The target is the sulfur carrier subunit of molybdopterin synthase from Acinetobacter, a small protein that delivers sulfur during the making of the molybdenum cofactor.

Target sequence: MEKITVIIESYGMVKTVLPSTLKIRCAQGEDINTILDKITEEYSNSAPFLEKCACAIGEDIISRETKLYKDSTLVFLSPVAGG

The binder is a 94-residue minibinder with this starting sequence: NKRFDYLNKYVQFLKRIVGNAVRKFKNGVKYDKKEMLLKLQIIKDELEEIEDALKDFKKKEKDEDLKKKIQKLIDLAIKVIKAAEELMAAVAND

Computed backbone of the complex, before any changes:
């Protein structure tokens, strides 16, 4: 089974709690929820911010049920609260 | 300038997202109304925070060429905010 690499980019508060370079390896056909779970397992302090974020690929806001089949860049959009 | 580059990249990204949402709405692409309004509100709030950050950045900046670039980005952020507001109104009436 071939794995894909998902590059994580972040804007807002999520950026402060994740590494500047973050790549997630996952199987083809896994959804954004699975990717979020993997990130939260490794970076547990990100969970409150990821819970509230919007997710985007390319020019689209996507649902967390969206499945990924190829190398992708997943962007998290989080509020810039608390400065 | 790294701060300018970060804020510019974010404004451009949010502009593309709003633009794509407007195009899909005009083309009749199906969407969840409540979800769309929530996402547009998040984007608008973020652009307003970016606008404030850019105004502070411009106020403290001494380089006149960079100040002009910052002002252009402020103007773009305001334009995207207005586009998001217009789409939110249209979605609410859909």
């Amino acid at each position: 089974m071939e794995k894909i690499t998902v590059i994580i980019e972040s804007y807002g508060m999520v950026k402060t709690v994740l590494p500047s370079t973050l790549k997630i390896r996952c199987a083809q056909g896994e959804d954004i929820n699975t990717i979020l779970d993997k990130i939260t397992e490794e970076y547990s302090n990100s969970a409150p911010f990821l819970e509230k974020c919007a997710c985007a690929i390319g020019e689209d806001i996507i649902s967390r049920e969206t499945k990924l089949y190829k190398d992708s860049t997943l962007v998290f959009l989080s509020p810039v609260a608390g400065g | 300038n790294k701060r300018f580059d970060y804020l510019n990249k974010y404004v451009q990204f949010l502009k593309r997202i709003v633009g794509n949402a407007v195009r899909k709405f005009k083309n009749g692409v199906k969407y969840d109304k409540k979800e769309m309004l929530l996402k547009l509100q998040i984007i608008k709030d973020e652009l307003e925070e970016i606008e404030d950050a850019l105004k502070d950045f411009k106020k403290k900046e001494k380089d006149e060429d960079l100040k002009k670039k910052i002002q252009k980005l402020i103007d773009l952020a305001i334009k995207v905010i207005k586009a998001a507001e217009e789409l939110m109104a249209a979605v609410a009436n859909d």

The site on the target centres on a largely hydrophobic patch of strand residues: Tyr11, Ala54, Ala56, Val75 and Leu77. Beside it, a loop carries the acidic Glu59 and Asp60, followed by Ile61. Ser78 leads into the tail of the chain, from Pro79 and Val80 to Gly83, while Gly12 and the helical Lys15 form another edge.

The starting binder meets this surface with two helices. On the first, Tyr6, Tyr10 and Phe13 gather around the target's Tyr11, while Arg16, Ile17, Asn20 and Lys24 face the acidic loop. On the second, Lys39 and Ile43 rest against the target's Ile61, and Glu46 and Glu49 against its Val80.

All the structures and changes in binding described here are computed, and none is measured. Each trial makes one mutation in the best design so far, called the template, and is judged against it.

Is Phe13Thr expected to strengthen the binder's hold on the target?

Prediction: No, binding gets weaker. Phe13, on the first helix, lays its ring across the target's Tyr11, Ala56, Val75 and Leu77. Threonine gives up that packing for a hydrogen bond to Tyr11. Other binder residues pick up contacts with Tyr11 and Leu77, but Glu46 loses its hydrogen bond to the backbone of the target's Val80. A small polar side chain probably cannot replace the hydrophobic cover of the ring. The template keeps Phe13.

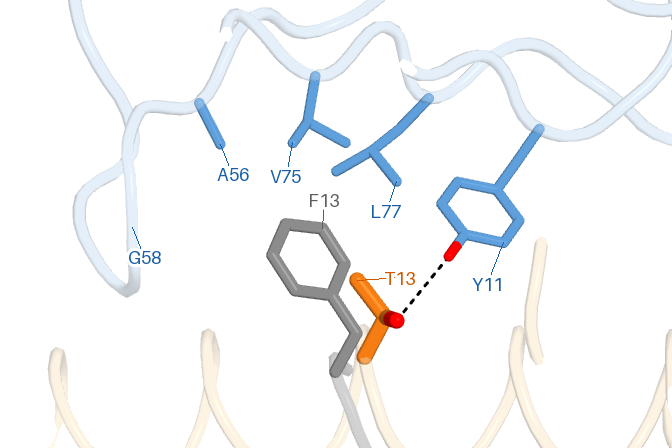
Phe13Thr, with the old side chain in gray, the new one in orange, and the target's Tyr11, Ala56, Val75 and Leu77 in blue. Dashes in these pictures mark polar contacts in a single prediction; the discussion ignores those that don't recur across predictions.

How does Tyr6Phe affect the computed thermodynamic favourability of binding?

Prediction: It drops sharply. Tyr6, near the start of the first helix, lies against the target's Tyr11 and Lys15. Phenylalanine lacks only the hydroxyl, yet the variant cannot be placed reliably on the target, so there are no new contacts to explain the drop. The template is unchanged.

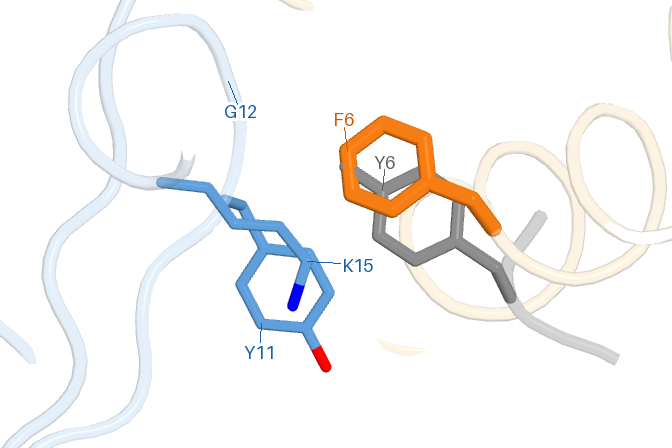
Tyr6Phe on the binder, with the target's Tyr11, Gly12 and Lys15.

Would you label Leu14Gln a gain, a loss or neutral for predicted binding?

Prediction: A large loss. Leu14, on the first helix, only grazes the target's Leu77, and with glutamine no dependable bound arrangement emerges. So light a contact hardly accounts for the result. Leucine may instead support the binder's own hydrophobic packing, which a polar amide would disturb. Leu14 stays.

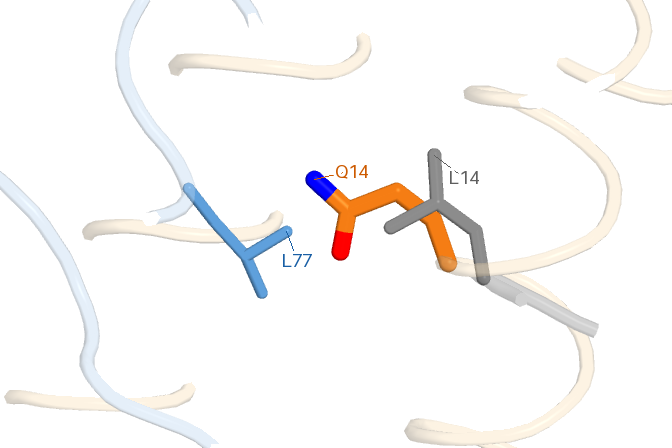
Leu14Gln on the binder, with the target's Leu77.

Is the Asn20Glu variant modelled as a stronger or weaker binder than the template?

Prediction: Weaker. Asn20, further along the first helix, sits against the target's Glu59 and hydrogen-bonds to its backbone and to Asp60. Glutamate still touches Glu59, but it loses those bonds and brings a negative charge close to both acids. Repulsion is a likely cause, and the mutation is dropped.

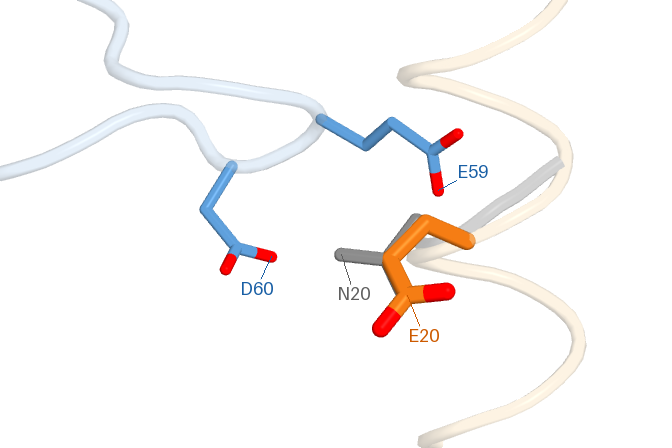
Asn20Glu, shown with Glu59 and Asp60 of the target.

Would Glu49Asn be a gain or a loss for predicted binding to the target?

Prediction: A large gain. Glu49, on the second helix, simply leans on the target's Val80, whereas asparagine forms a hydrogen bond with that residue's backbone. The binder's Leu7 also comes against Val80, and its Asp56 reaches the target's Gly83. A short, neutral amide can both donate and accept hydrogen bonds, which may suit the backbone of this tail better than a carboxylate does. This variant becomes the template.

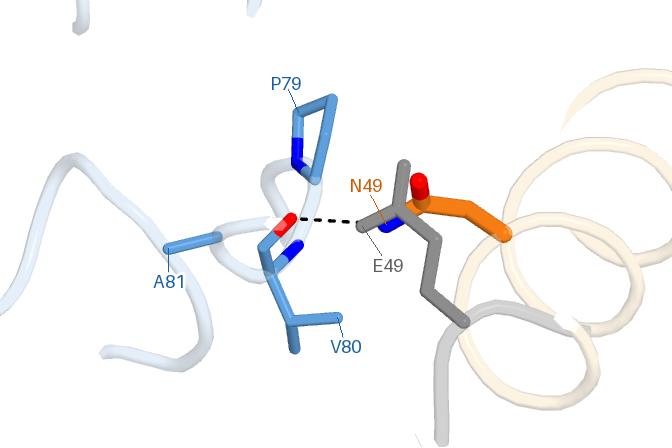
Glu49Asn, shown with Pro79, Val80 and Ala81 of the target.

Does Tyr6Glu strengthen the modelled binding of this new template?

Prediction: Yes, it strengthens binding. In this template, Tyr6 contacts the target's Tyr11 and Lys15 and hydrogen-bonds to the backbone of Gly12. Glutamate retains only a glancing contact with Lys15, so the contacts do not explain the improvement. Taken with the phenylalanine result on the earlier template, it may mean that this edge position prefers a side chain with a polar end. Glu6 is carried forward alongside Asn49.

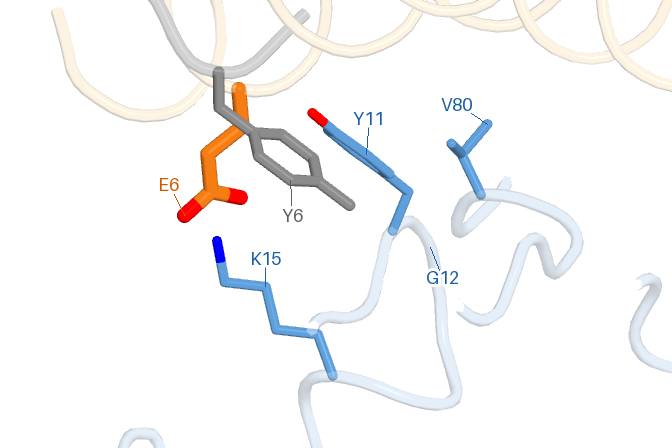
Tyr6Glu on the binder, with the target's Tyr11, Gly12, Lys15 and Val80.

What does Glu6Gln do to the computed favourability of binding?

Prediction: It is essentially unaffected. Glutamine brushes the target's Lys15 just as glutamate does. Since it is similar in size but uncharged, attraction to Lys15 is unlikely to be the main reason glutamate fares well here. The template keeps Glu6.

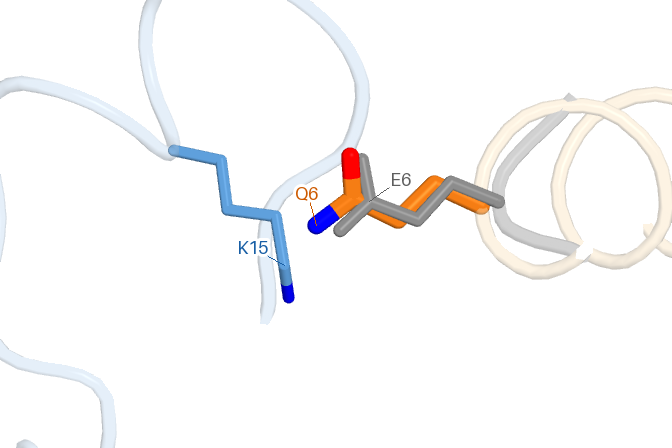
Glu6Gln on the binder, with the target's Lys15.

Which label fits the expected effect of Asn20Asp on binding: gain, loss or neutral?

Prediction: Loss. Aspartate has nearly the shape of asparagine and still meets the target's Glu59, but the hydrogen bonds to the acidic loop disappear and its charge sits near Glu59 and Asp60. The binder's Arg23 also loses a salt bridge with Glu59. Both acids have now fared worse at position 20, which points to charge more than length. Asn20 remains.

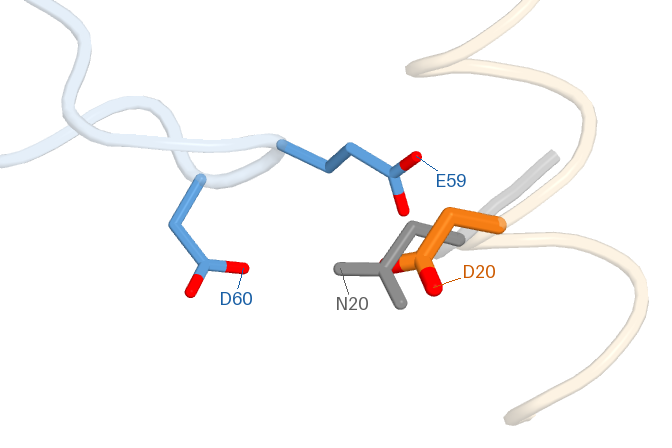
Asn20Asp, shown with Glu59 and Asp60 of the target.

Should we expect the Ile17Phe variant to bind more strongly or more weakly than the template?

Prediction: More weakly. Ile17, on the first helix, nestles against the target's Glu59 and Ile61, and phenylalanine reaches Asp60 as well. The binder gains salt bridges from Arg16 to Glu59 and from Lys39 to Asp60, and its Ile42 meets Ile61. However, Phe13 parts from the target's Ala56, Asn20 loses its hydrogen bond to Asp60, and Arg23 loses its bridge to Glu59. The bulky ring seems to unsettle its neighbours by more than the added contacts repay. Ile17 stays.

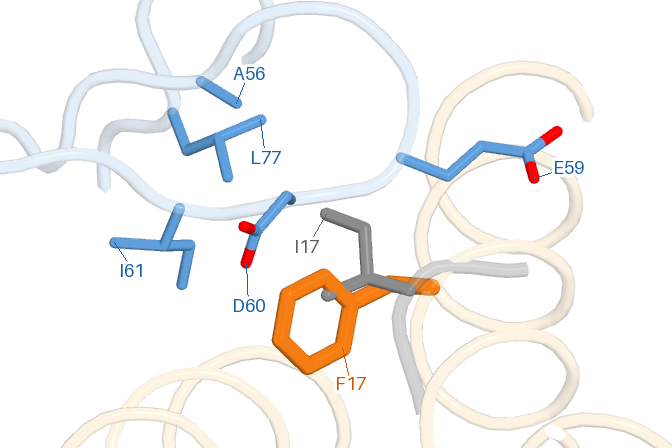
Ile17Phe on the binder, with the target's Ala56, Glu59, Asp60, Ile61 and Leu77.

Would Asn20Lys bring a gain or a loss in modelled binding?

Prediction: Neither one. Lysine lies along the target's Glu59 and Asp60, replacing asparagine's hydrogen bonds with a salt bridge to Asp60. Meanwhile the binder's Arg16 takes over from Arg23 as the salt-bridge partner of Glu59. The exchange appears even, suggesting that the loop accepts either a neutral hydrogen-bond donor or a positive charge here. The template keeps Asn20.

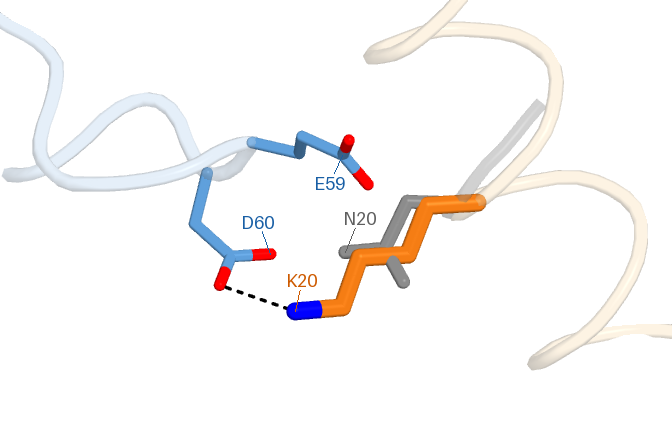
Asn20Lys, shown with Glu59 and Asp60 of the target.

Is Phe13Pro expected to tighten binding to the target?

Prediction: No, binding weakens. Proline keeps the contact with the target's Tyr11 but does not reach Ala56, Val75 or Leu77. The binder's Tyr10 and Leu14 gain contacts nearby, while Asn49 loses its hydrogen bond to the target's Val80 backbone. As with threonine, the likely cost is losing the ring over the hydrophobic patch, and proline may also strain the helix. Phe13 is retained.

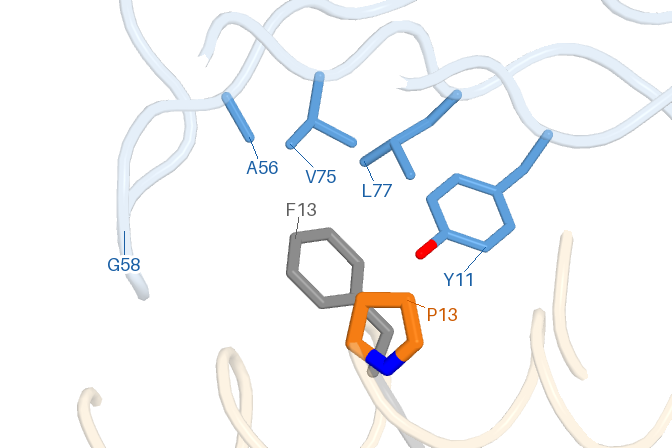
Phe13Pro on the binder, with the target's Tyr11, Ala56, Val75 and Leu77.

How does the computed favourability of binding respond to Leu14Lys?

Prediction: It falls steeply. Leucine has only marginal contact with the target's Leu77, yet the lysine variant finds no convincing position on the target. With both a neutral polar residue and a charged one faring badly, position 14 probably needs to be hydrophobic, perhaps to hold the binder's helices together. The template is unchanged.

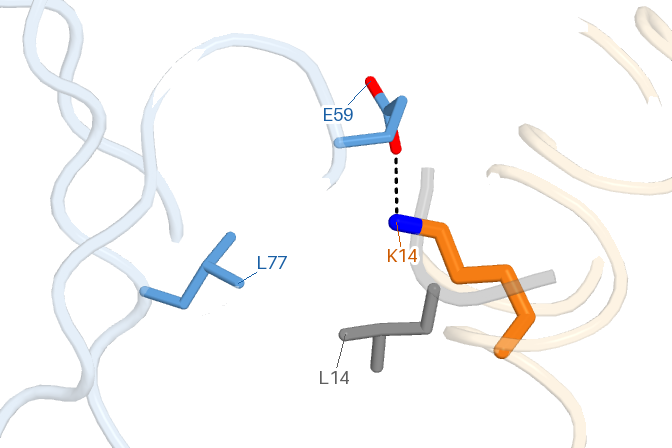
Leu14Lys, shown with Glu59 and Leu77 of the target.

Does Ile17Thr count as a gain, a loss or neutral for predicted binding?

Prediction: Neutral. Threonine stays against the target's Glu59 but lets go of Ile61, and the binder's Asn49 picks up a contact with the target's Pro79. Position 17 appears to tolerate a smaller branched side chain more readily than a large ring. With no advantage to the change, Ile17 stays.

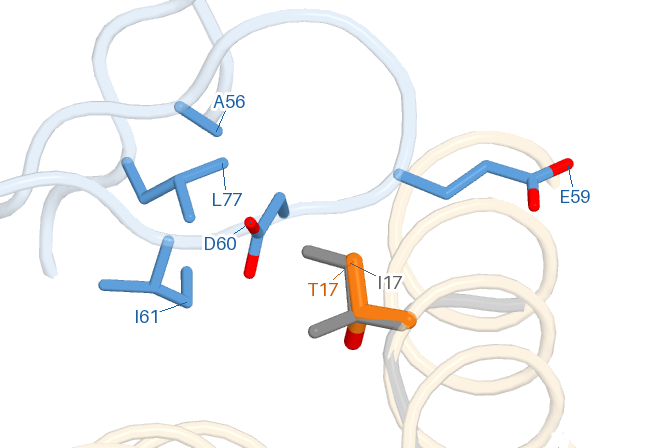
Ile17Thr on the binder, with the target's Ala56, Glu59, Asp60, Ile61 and Leu77.

Is the Lys9Phe variant computed to be a stronger or weaker binder than the template?

Prediction: Much weaker. Lys9, on the first helix, just skims the target's Tyr11. An aromatic ring could in principle stack on that tyrosine, but how this variant sits on the target is left uncertain, so contacts offer no explanation. A rigid, bulky group may simply not fit here. The mutation is set aside.

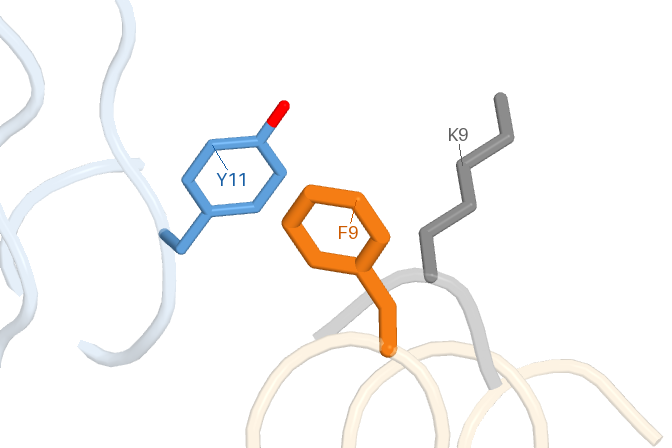
Lys9Phe on the binder, with the target's Tyr11.

Would Glu46Leu be a gain or a loss for expected binding?

Prediction: A gain. Glu46, on the second helix, touches the target's Pro79 and hydrogen-bonds to the backbone of Val80. Leucine gives up that bond and settles along Leu77, Ser78 and Pro79, while the binder's Asn49 also meets Pro79. Shielding a charge from water is costly, so a nonpolar side chain plausibly suits this largely hydrophobic stretch better. Leu46 joins Glu6 and Asn49 in the template.

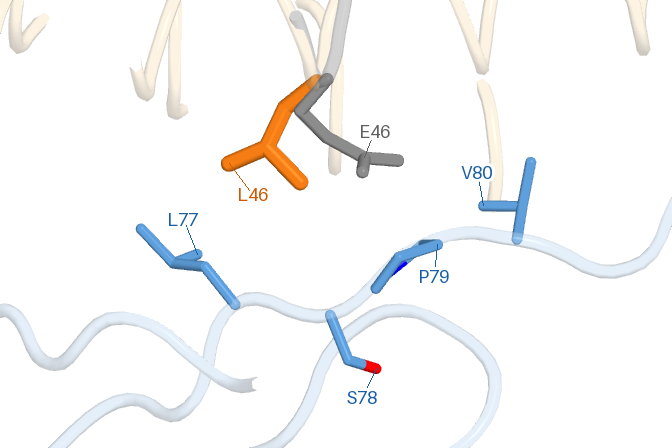
Glu46Leu, shown with Leu77, Ser78, Pro79 and Val80 of the target.

Does Lys9Ala strengthen the modelled binding to the target?

Prediction: No, binding stays about the same. Alanine, like lysine, makes only a faint contact with the target's Tyr11. Lysine's length and charge therefore seem dispensable, and the earlier phenylalanine result more likely reflects the added ring than the missing lysine. The template keeps Lys9.

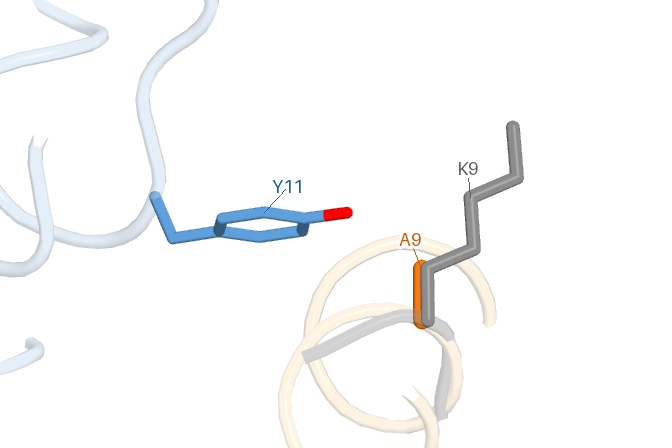
Lys9Ala on the binder, with the target's Tyr11.

The best design of the series carries Tyr6Glu + Glu46Leu + Glu49Asn. It is predicted to bind far better than the starting design, and its interface is modelled with confidence.

Its sequence is: NKRFDELNKYVQFLKRIVGNAVRKFKNGVKYDKKEMLLKLQIIKDLLENIEDALKDFKKKEKDEDLKKKIQKLIDLAIKVIKAAEELMAAVAND

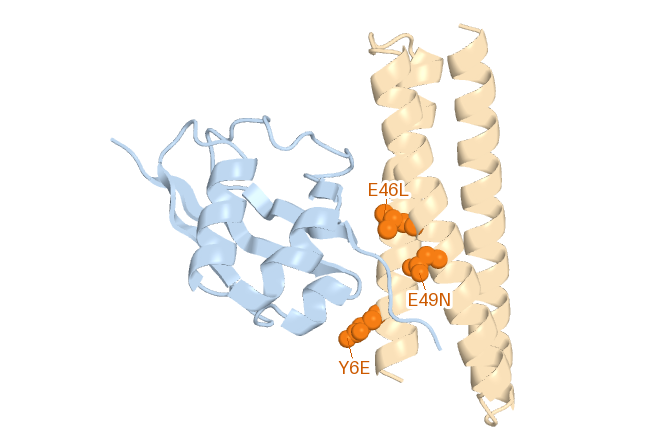
The whole final complex, with the target in pale blue, the binder in pale orange, and the side chains of Tyr6Glu + Glu46Leu + Glu49Asn as orange spheres.

For this target, the predictions favour a binder that covers the hydrophobic centre. That means a large aromatic side chain at position 13 over the target's Tyr11, Ala56, Val75 and Leu77, and a nonpolar one such as leucine at position 46 along Leu77 to Pro79. At the target's tail, they favour a short neutral amide at binder position 49, bonded to the Val80 backbone. In the final model, the binder's Leu7, Tyr10 and Ile50 also surround Val80, and its Lys39 and Ile43 meet Ile61, though no trial varies these positions.

Facing the target's Glu59 and Asp60, the predictions favour asparagine or lysine at binder position 20, and the final model adds salt bridges from Arg23 and Lys24. Elsewhere on the binder, position 17 does equally well with isoleucine or threonine, position 6 with glutamate or glutamine, and position 9 with lysine or alanine, while position 14 is best left as leucine despite its slight contact. The choices they disfavour are an acid at 20, glutamate at 46 or 49, threonine or proline at 13, a polar or charged side chain at 14, and phenylalanine at 6, 9 or 17.